Client: My target is a BON domain-containing protein from Pirellulaceae: MTDGKNQNGSQETLHAKVERIVHKFGFDNVCVSSIKAGHVEMTGTVSNINDRALIVAIARTTPGVQQFSIEIKIEND

My starting binder is a nanobody: QVQLQESGGGLVQPGGSLRLSCAASGLTYSILLMSWYRQAPGKERELVATTTSDGSFTQYADSVKGRFTISRDNAKNTVSLQMNSLKPEDTAVYYCNLDLDRGYSVAEYWGQGTQVTVSS

Co-folded model of the target and the binder:
């Protein structure tokens, strides 16, 4: 982790932004991490296939996300 | 094998309308997300509109809000983009994009693109 660039405490990393939006939609069991610049990974569980579709939509509509990887299970299948 | 075929592009005057269509064939997985992207010469491809397969989430680029409408026909695996009040700035190759559910992961597919030209 390289620091010294984020000197404004209000700056949000890409993966933190994606995670915040995902949690705003109620998917509290989804974690988002950075693989590399512009590429996030989303892992965890959701309740159904429509929820997984919304996770994909969030990733594609969040500015700055260039690629994403999803490993999300449907809970209680 | 999965194939996406766009249609409906063409030459139109400013203020005109076009309706793009994208038909998917060869699907072996459920569709999660249906999107339209566009790319103007010398620019990066940008998201224009996206919708989930059940319609519960739909979003547009700010530059097209109020003018473009994305719609879907899940029975025919077709996504459309109604483009009204077209401007020269909308000139681009428009690409259909699908995200398919492969269980834990997602498979992405692109169409070949259809040219939209807005010029007097």
């Amino acid at each position: 982790m390289t620091d010294g660039k984020n000197q404004n405490g209000s700056q949000e990393t890409l993966h933190a932004k994606v995670e915040r939006i995902v949690h705003k939609f109620g998917f509290d069991n989804v974690c988002v991490s950075s693989i590399k610049a512009g590429h996030v990974e989303m892992t965890g569980t959701v309740s159904n296939i429509n929820d997984r579709a919304l996770i994909v939509a969030i990733a594609r509509t969040t500015p700055g996300v260039q690629q994403f990887s999803i490993e999300i299970k449907i809970e209680n299948d | 094998q999965v194939q996406l075929q766009e249609s409906g592009g063409g030459l139109v005057q400013p203020g005109g309308s076009l309706r793009l269509s994208c038909a998917a064939s060869g699907l072996t997985y459920s569709i999660l997300l249906m999107s339209w992207y566009r790319q103007a010469p010398g620019k990066e491809r940008e998201l224009v509109a996206t919708t989930t397969s059940d319609g519960s989430f739909t979003q547009y680029a700010d530059s097209v809000k109020g003018r473009f409408t994305i719609s879907r026909d899940n029975a025919k695996n077709t996504v459309s983009l109604q483009m009204n009040s077209l401007k020269p700035e909308d000139t681009a190759v428009y690409y259909c994009n699908l995200d398919l559910d492969r269980g834990y992961s997602v498979a992405e597919y692109w169409g070949q693109g259809t040219q939209v030209t807005v010029s007097s």

Where does it sit?

Consultant: The target offers a helical surface made of F25, I49, N50, R52, A53, L54, V56, A57, R60 and T61, beside a strand stretch from F68 to K73. All three of the nanobody's binding loops, the CDRs, take part. Numbering is sequential along each chain, not by an antibody scheme. Every structure and outcome here is computed rather than measured. Each mutant is compared with the template, the best design so far.

Client: What does F57L/N97T do, in CDR2 and CDR3?

Consultant: Computed binding goes down sharply. Binder F57 lies against target F25, L54 and A57, while binder N97 only grazes target R60. The mutant has no reliable pose. Leucine may cover that hydrophobic patch less well, but the edits cannot be separated.

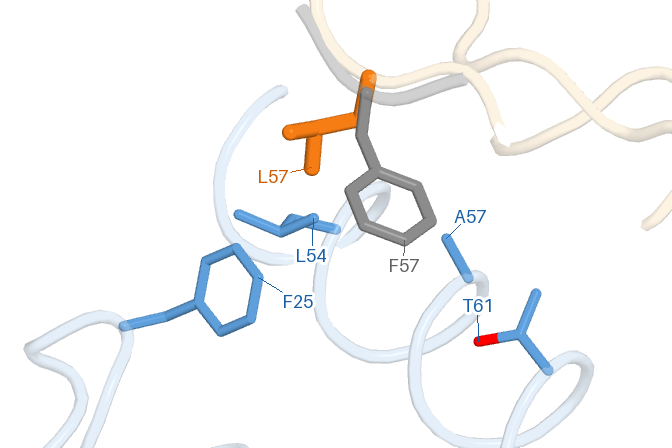
F57L overlaid on the template's pose near target F25, L54, A57 and T61, with the old side chain gray, the new one orange and the target blue. Throughout, dashed lines are the polar contacts of just the one model drawn; the text follows the consensus of the predictions, so the two can differ.

Client: And S30P/D54N, in CDR1 and CDR2?

Consultant: Computed binding goes up a lot, and this becomes the template. Binder S30 hardly reaches target I49, whereas proline rests against it. Binder N54 keeps the aspartate's hydrogen bond to target N50, without the charge. Proline may add nonpolar contact and stiffen the loop, though either edit could be responsible.

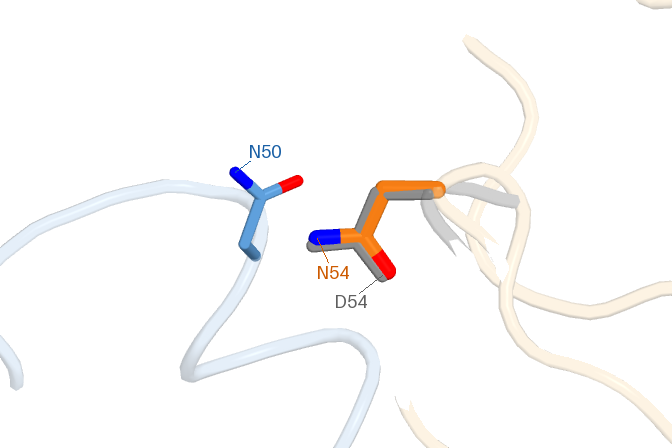
D54N beside target N50.

Client: What about N54I/D101L, in CDR2 and CDR3?

Consultant: It sends computed binding far down. In the template, binder N54 hydrogen-bonds to target N50, and binder D101 touches target I49 and forms a salt bridge with R52. Hydrocarbon side chains can make neither polar link, which may be why no dependable pose emerges.

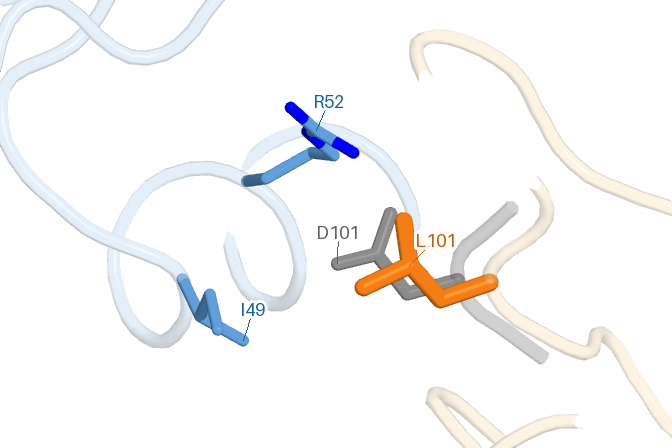
D101L with target I49 and R52.

Client: How does F57V/N97Y fare?

Consultant: Computed binding goes down steeply, and the placement is uncertain. Valine is much smaller than the binder ring that covers target L54 and A57, while tyrosine adds bulk where N97 just brushes target R60. A gap, crowding or both could be at work.

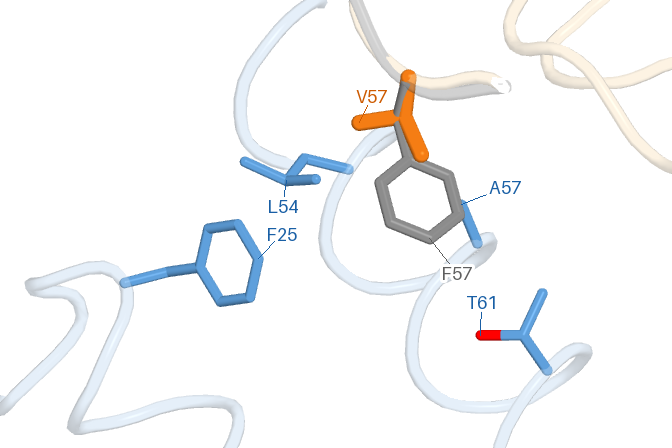
F57V with target F25, L54, A57 and T61.

Client: What happens with L33V, in CDR1?

Consultant: Computed binding goes up, so V33 joins the template. Leucine touches target V56, A57 and R60; valine touches A53, V56 and A57. Meanwhile binder Y37, in the framework, gains a hydrogen bond to target R60, and binder T50 meets target T61. The shorter side chain seems to suit the small residues of this helix and leave R60 room for another partner.

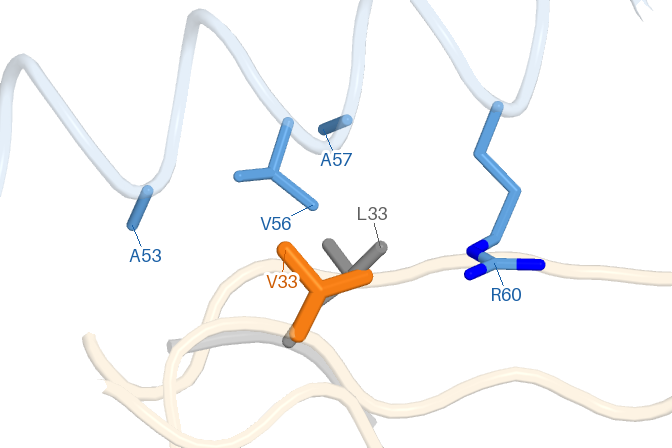
L33V among target A53, V56, A57 and R60.

Client: And F57Q/D99N, in CDR2 and CDR3?

Consultant: There is a large drop in computed binding. Binder D99 sits against target V56 and pairs with the positive charge of R60. Asparagine removes that charge pairing, while glutamine puts a polar group on the patch F57 covers. Either might explain why the model cannot settle on a pose.

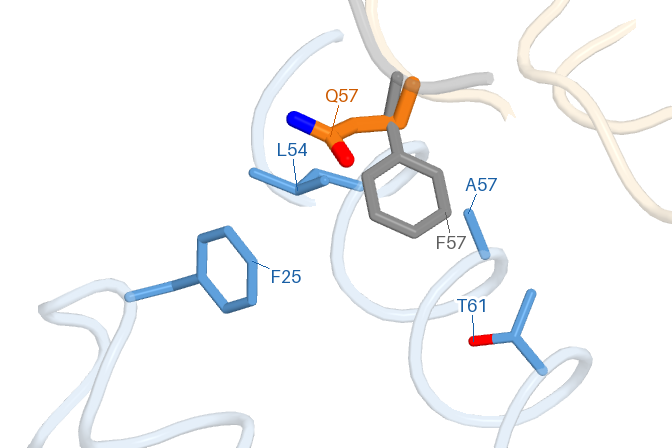
F57Q with target F25, L54, A57 and T61.

Client: What does D99Q do alone?

Consultant: Computed binding goes down a long way. Glutamine still touches target R60, but the salt bridge and the V56 contact are gone, and binder V106 loses target I70. This single edit shows that D99 matters to the prediction, probably through both its charge and its short reach.

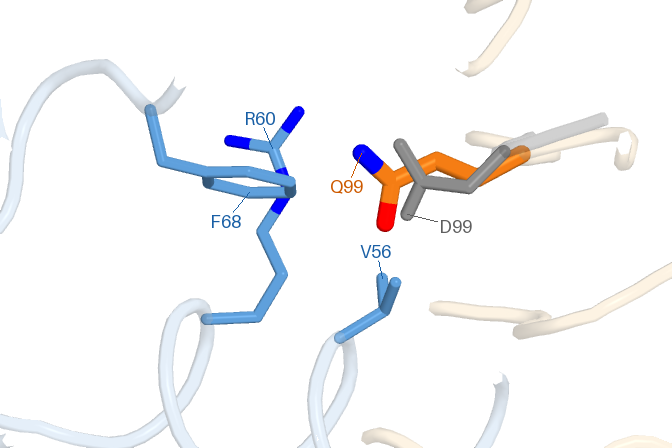
D99Q with target V56, R60 and F68.

Client: How about L32G/N54H, in CDR1 and CDR2?

Consultant: Computed binding goes down. Binder L32 nestles against target I49 and A53, whereas glycine scarcely meets A53. Histidine keeps the hydrogen bond to target N50, so the missing leucine is the likelier cause, though that is an inference. New contacts from binder I31 to target I49 and binder F57 to target T61 do not make up for the change.

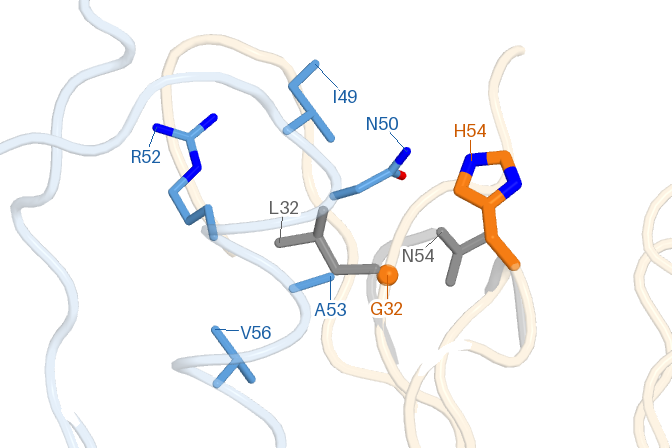
L32G/N54H with target I49, N50, R52, A53 and V56.

Client: What of V33M/S35Y, both in CDR1?

Consultant: Down goes computed binding, by a wide margin. Binder V33 fits against target A53, V56 and A57, and S35 lies at the fringe of target R60. Both replacements are larger and may crowd the helix, but there is no trustworthy pose to confirm it.

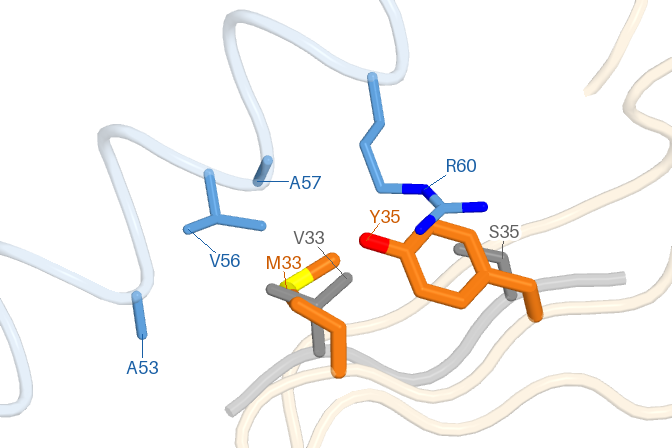
V33M/S35Y facing target A53, V56, A57 and R60.

Client: And S35R/T50S, in CDR1 and CDR2?

Consultant: Computed binding goes down heavily here, with no clear docking position. Arginine brings bulk and a like charge near target R60, which the binder's serine only skims. The other edit takes a methyl group from binder T50, which touches target T61. Their separate effects are unknown.

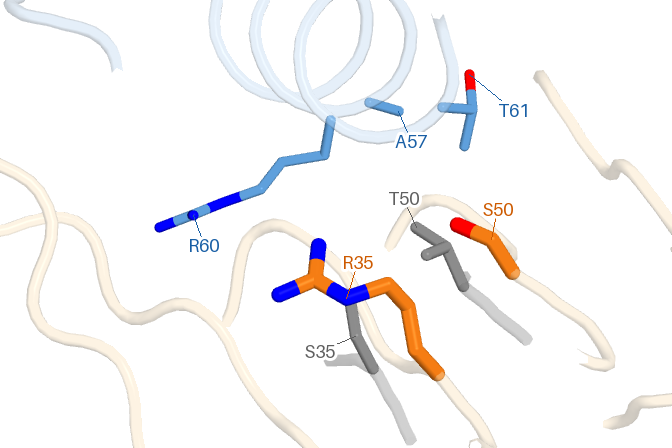
S35R/T50S with target A57, R60 and T61.

Client: What comes of S35Y/D99L?

Consultant: A steep fall in computed binding. Leucine might still suit target V56, but it cannot replace the binder aspartate's salt bridge to R60, and tyrosine adds a large ring near that same arginine. The pose is unresolved, so these are chemical expectations only.

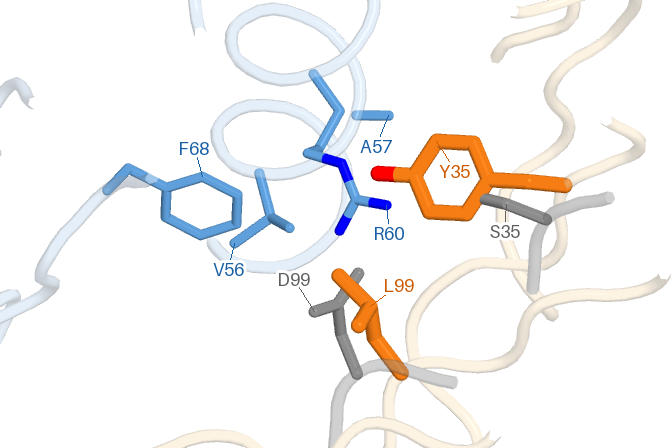
S35Y/D99L with target V56, A57, R60 and F68.

Client: How does F57N/Y104T do, in CDR2 and CDR3?

Consultant: Computed binding goes down substantially. Binder N57 retains target L54 but loses F25 and A57. Binder T104 keeps the tyrosine's backbone hydrogen bond with target I72, adds a hydrogen bond to E71 and lies against I72 and K73. Since that end gains contacts, suspicion falls on the lost phenylalanine ring, without proof.

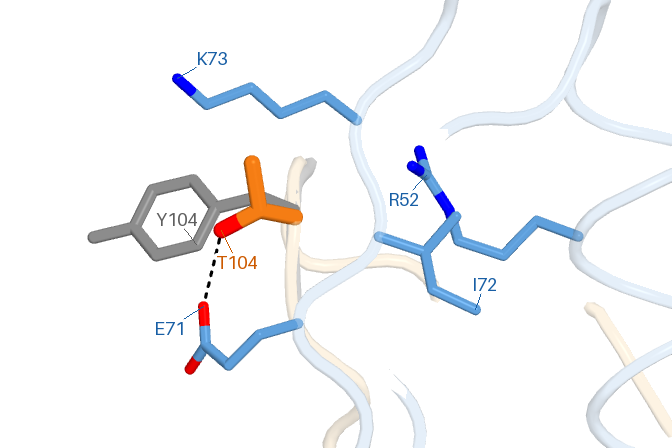
Y104T with target R52, E71, I72 and K73.

Client: What about S105N/V106Y, both in CDR3?

Consultant: With this pair computed binding goes up, and the template takes both edits. Binder V106 touches target I70; tyrosine keeps that, extends to F68 and hydrogen-bonds to its backbone. Binder Y104 also settles against target E71 and I72. Position 105 only grazes I70 before and after, so the tyrosine's fuller coverage of the strand is the more plausible reason, though it is not isolated.

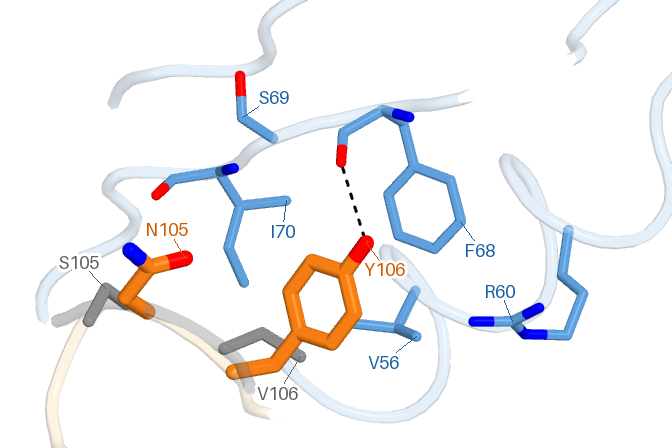
S105N/V106Y with target V56, R60, F68, S69 and I70.

Client: And F57W by itself?

Consultant: Computed binding goes down. Tryptophan keeps target F25, L54 and A57 and adds I58 and T61, while binder T52 gains target L54. The contacts do not explain the decline. The larger ring may fit less comfortably, and touching more of the target need not improve a design.

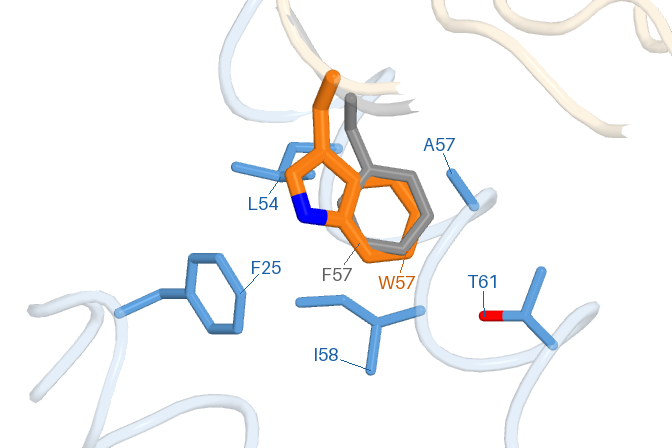
F57W with target F25, L54, A57, I58 and T61.

Client: What does N97R/G103L do, in CDR3?

Consultant: It takes computed binding down. Binder R97 presses a positive charge against target R60, and binder E108 loses its salt bridge to that residue. The backbone hydrogen bond from binder G103 to target R52 also disappears, with leucine finding no steady contact. Binder N105 gains a hydrogen bond to the target's I70 backbone, but repulsion, an altered loop shape or both seem to outweigh it.

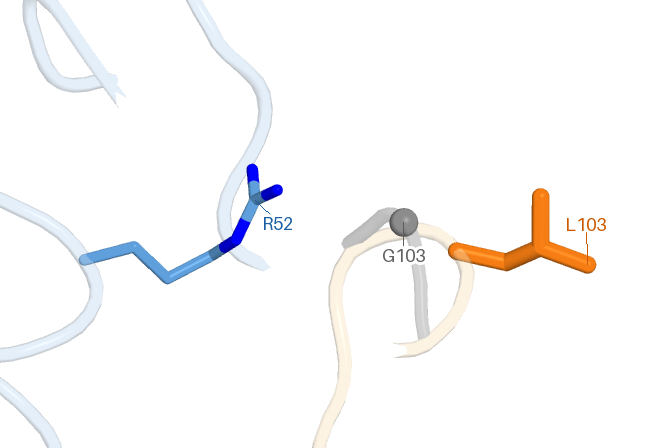
G103L near target R52.

Client: How about D101W?

Consultant: Computed binding goes down drastically, from this edit alone. Binder D101 lies against target I49 and pairs with R52. Tryptophan is neutral and far bulkier, and the mutant cannot be placed reliably. The position appears to favor a small acid, although charge and size change together here.

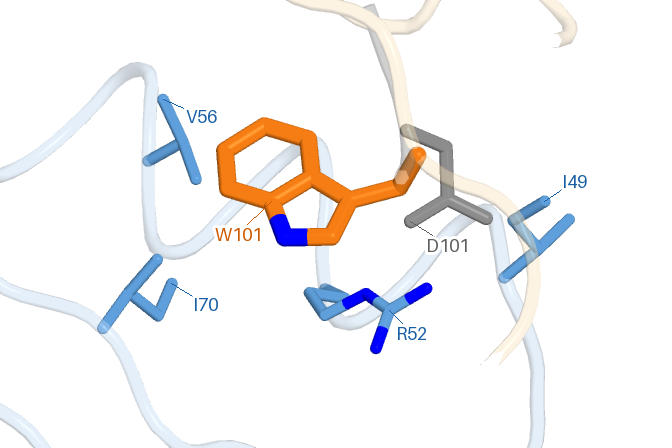
D101W with target I49, R52, V56 and I70.

Client: And F57N/D101E?

Consultant: The result is much lower computed binding, without a convincing pose. Glutamate keeps the charge that pairs with target R52 but has a longer reach, while asparagine removes the binder's ring from target F25, L54 and A57. F57N also appears in an earlier large drop, so this says little about glutamate itself.

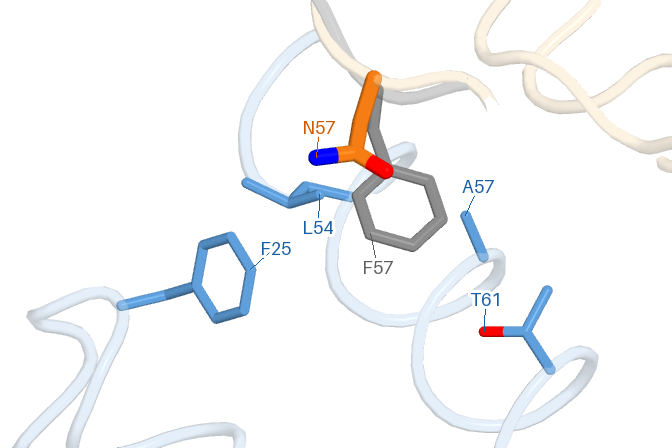
F57N overlaid on the template's pose near target F25, L54, A57 and T61.

Client: What happens with L32V/D99H?

Consultant: Computed binding goes down markedly. Binder V32 still meets target I49 and A53. Binder H99 keeps target V56 but trades the R60 salt bridge for a hydrogen bond. Elsewhere, binder P30, V33 and Y104 lose target I49, A57 and E71 respectively, while binder F57 gains I58 and Y106 gains R52. Losing the acid is a plausible cause, consistent with D99Q, though valine may contribute.

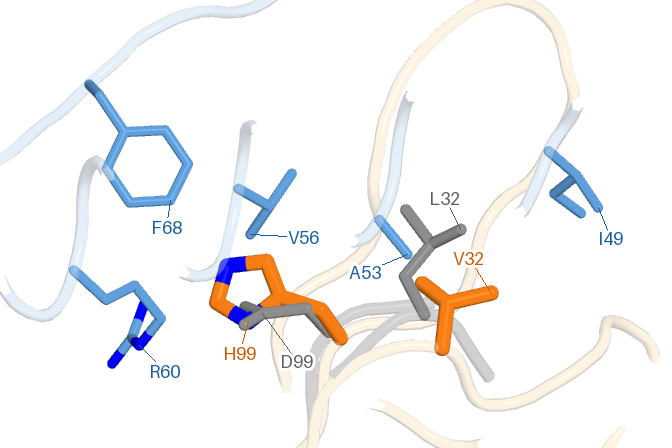
L32V/D99H with target I49, A53, V56, R60 and F68.

Client: Which design is best overall?

Consultant: The template carrying S30P/L33V/D54N/S105N/V106Y. Its computed binding is far above the start's, and its interface is predicted with confidence, though whether it really binds is unknown.

Its sequence is: QVQLQESGGGLVQPGGSLRLSCAASGLTYPILVMSWYRQAPGKERELVATTTSNGSFTQYADSVKGRFTISRDNAKNTVSLQMNSLKPEDTAVYYCNLDLDRGYNYAEYWGQGTQVTVSS

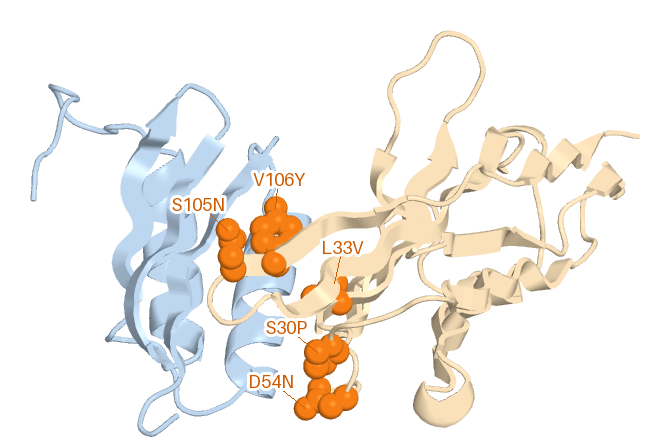
The whole final complex, with the target pale blue, the binder pale orange and the side chains that differ from the start as orange spheres.

Client: So what does this target want from a binder?

Consultant: The predictions favor acids facing its arginines: binder D99 and E108 at target R60, and binder D101 at target R52. Single edits support both aspartates. Binder Y37 adds a hydrogen bond to R60, and G103 a backbone one to R52.

On the helical surface, they favor nonpolar side chains of the right size: binder F57 over target F25, L54 and A57, V33 against A53, V56 and A57, and P30 and L32 at I49. Binder L47, T50 and Q59 surround target T61, and a polar residue at binder 54 suits target N50. Along the strand, binder Y104 and Y106 combine ring contacts with hydrogen bonds to the target's backbone.

They disfavor replacing either aspartate or F57, even with a larger ring. On weaker evidence from paired edits, avoid positive charge near target R60, bulk at binder 35, 97 or 103, and shrinking L32.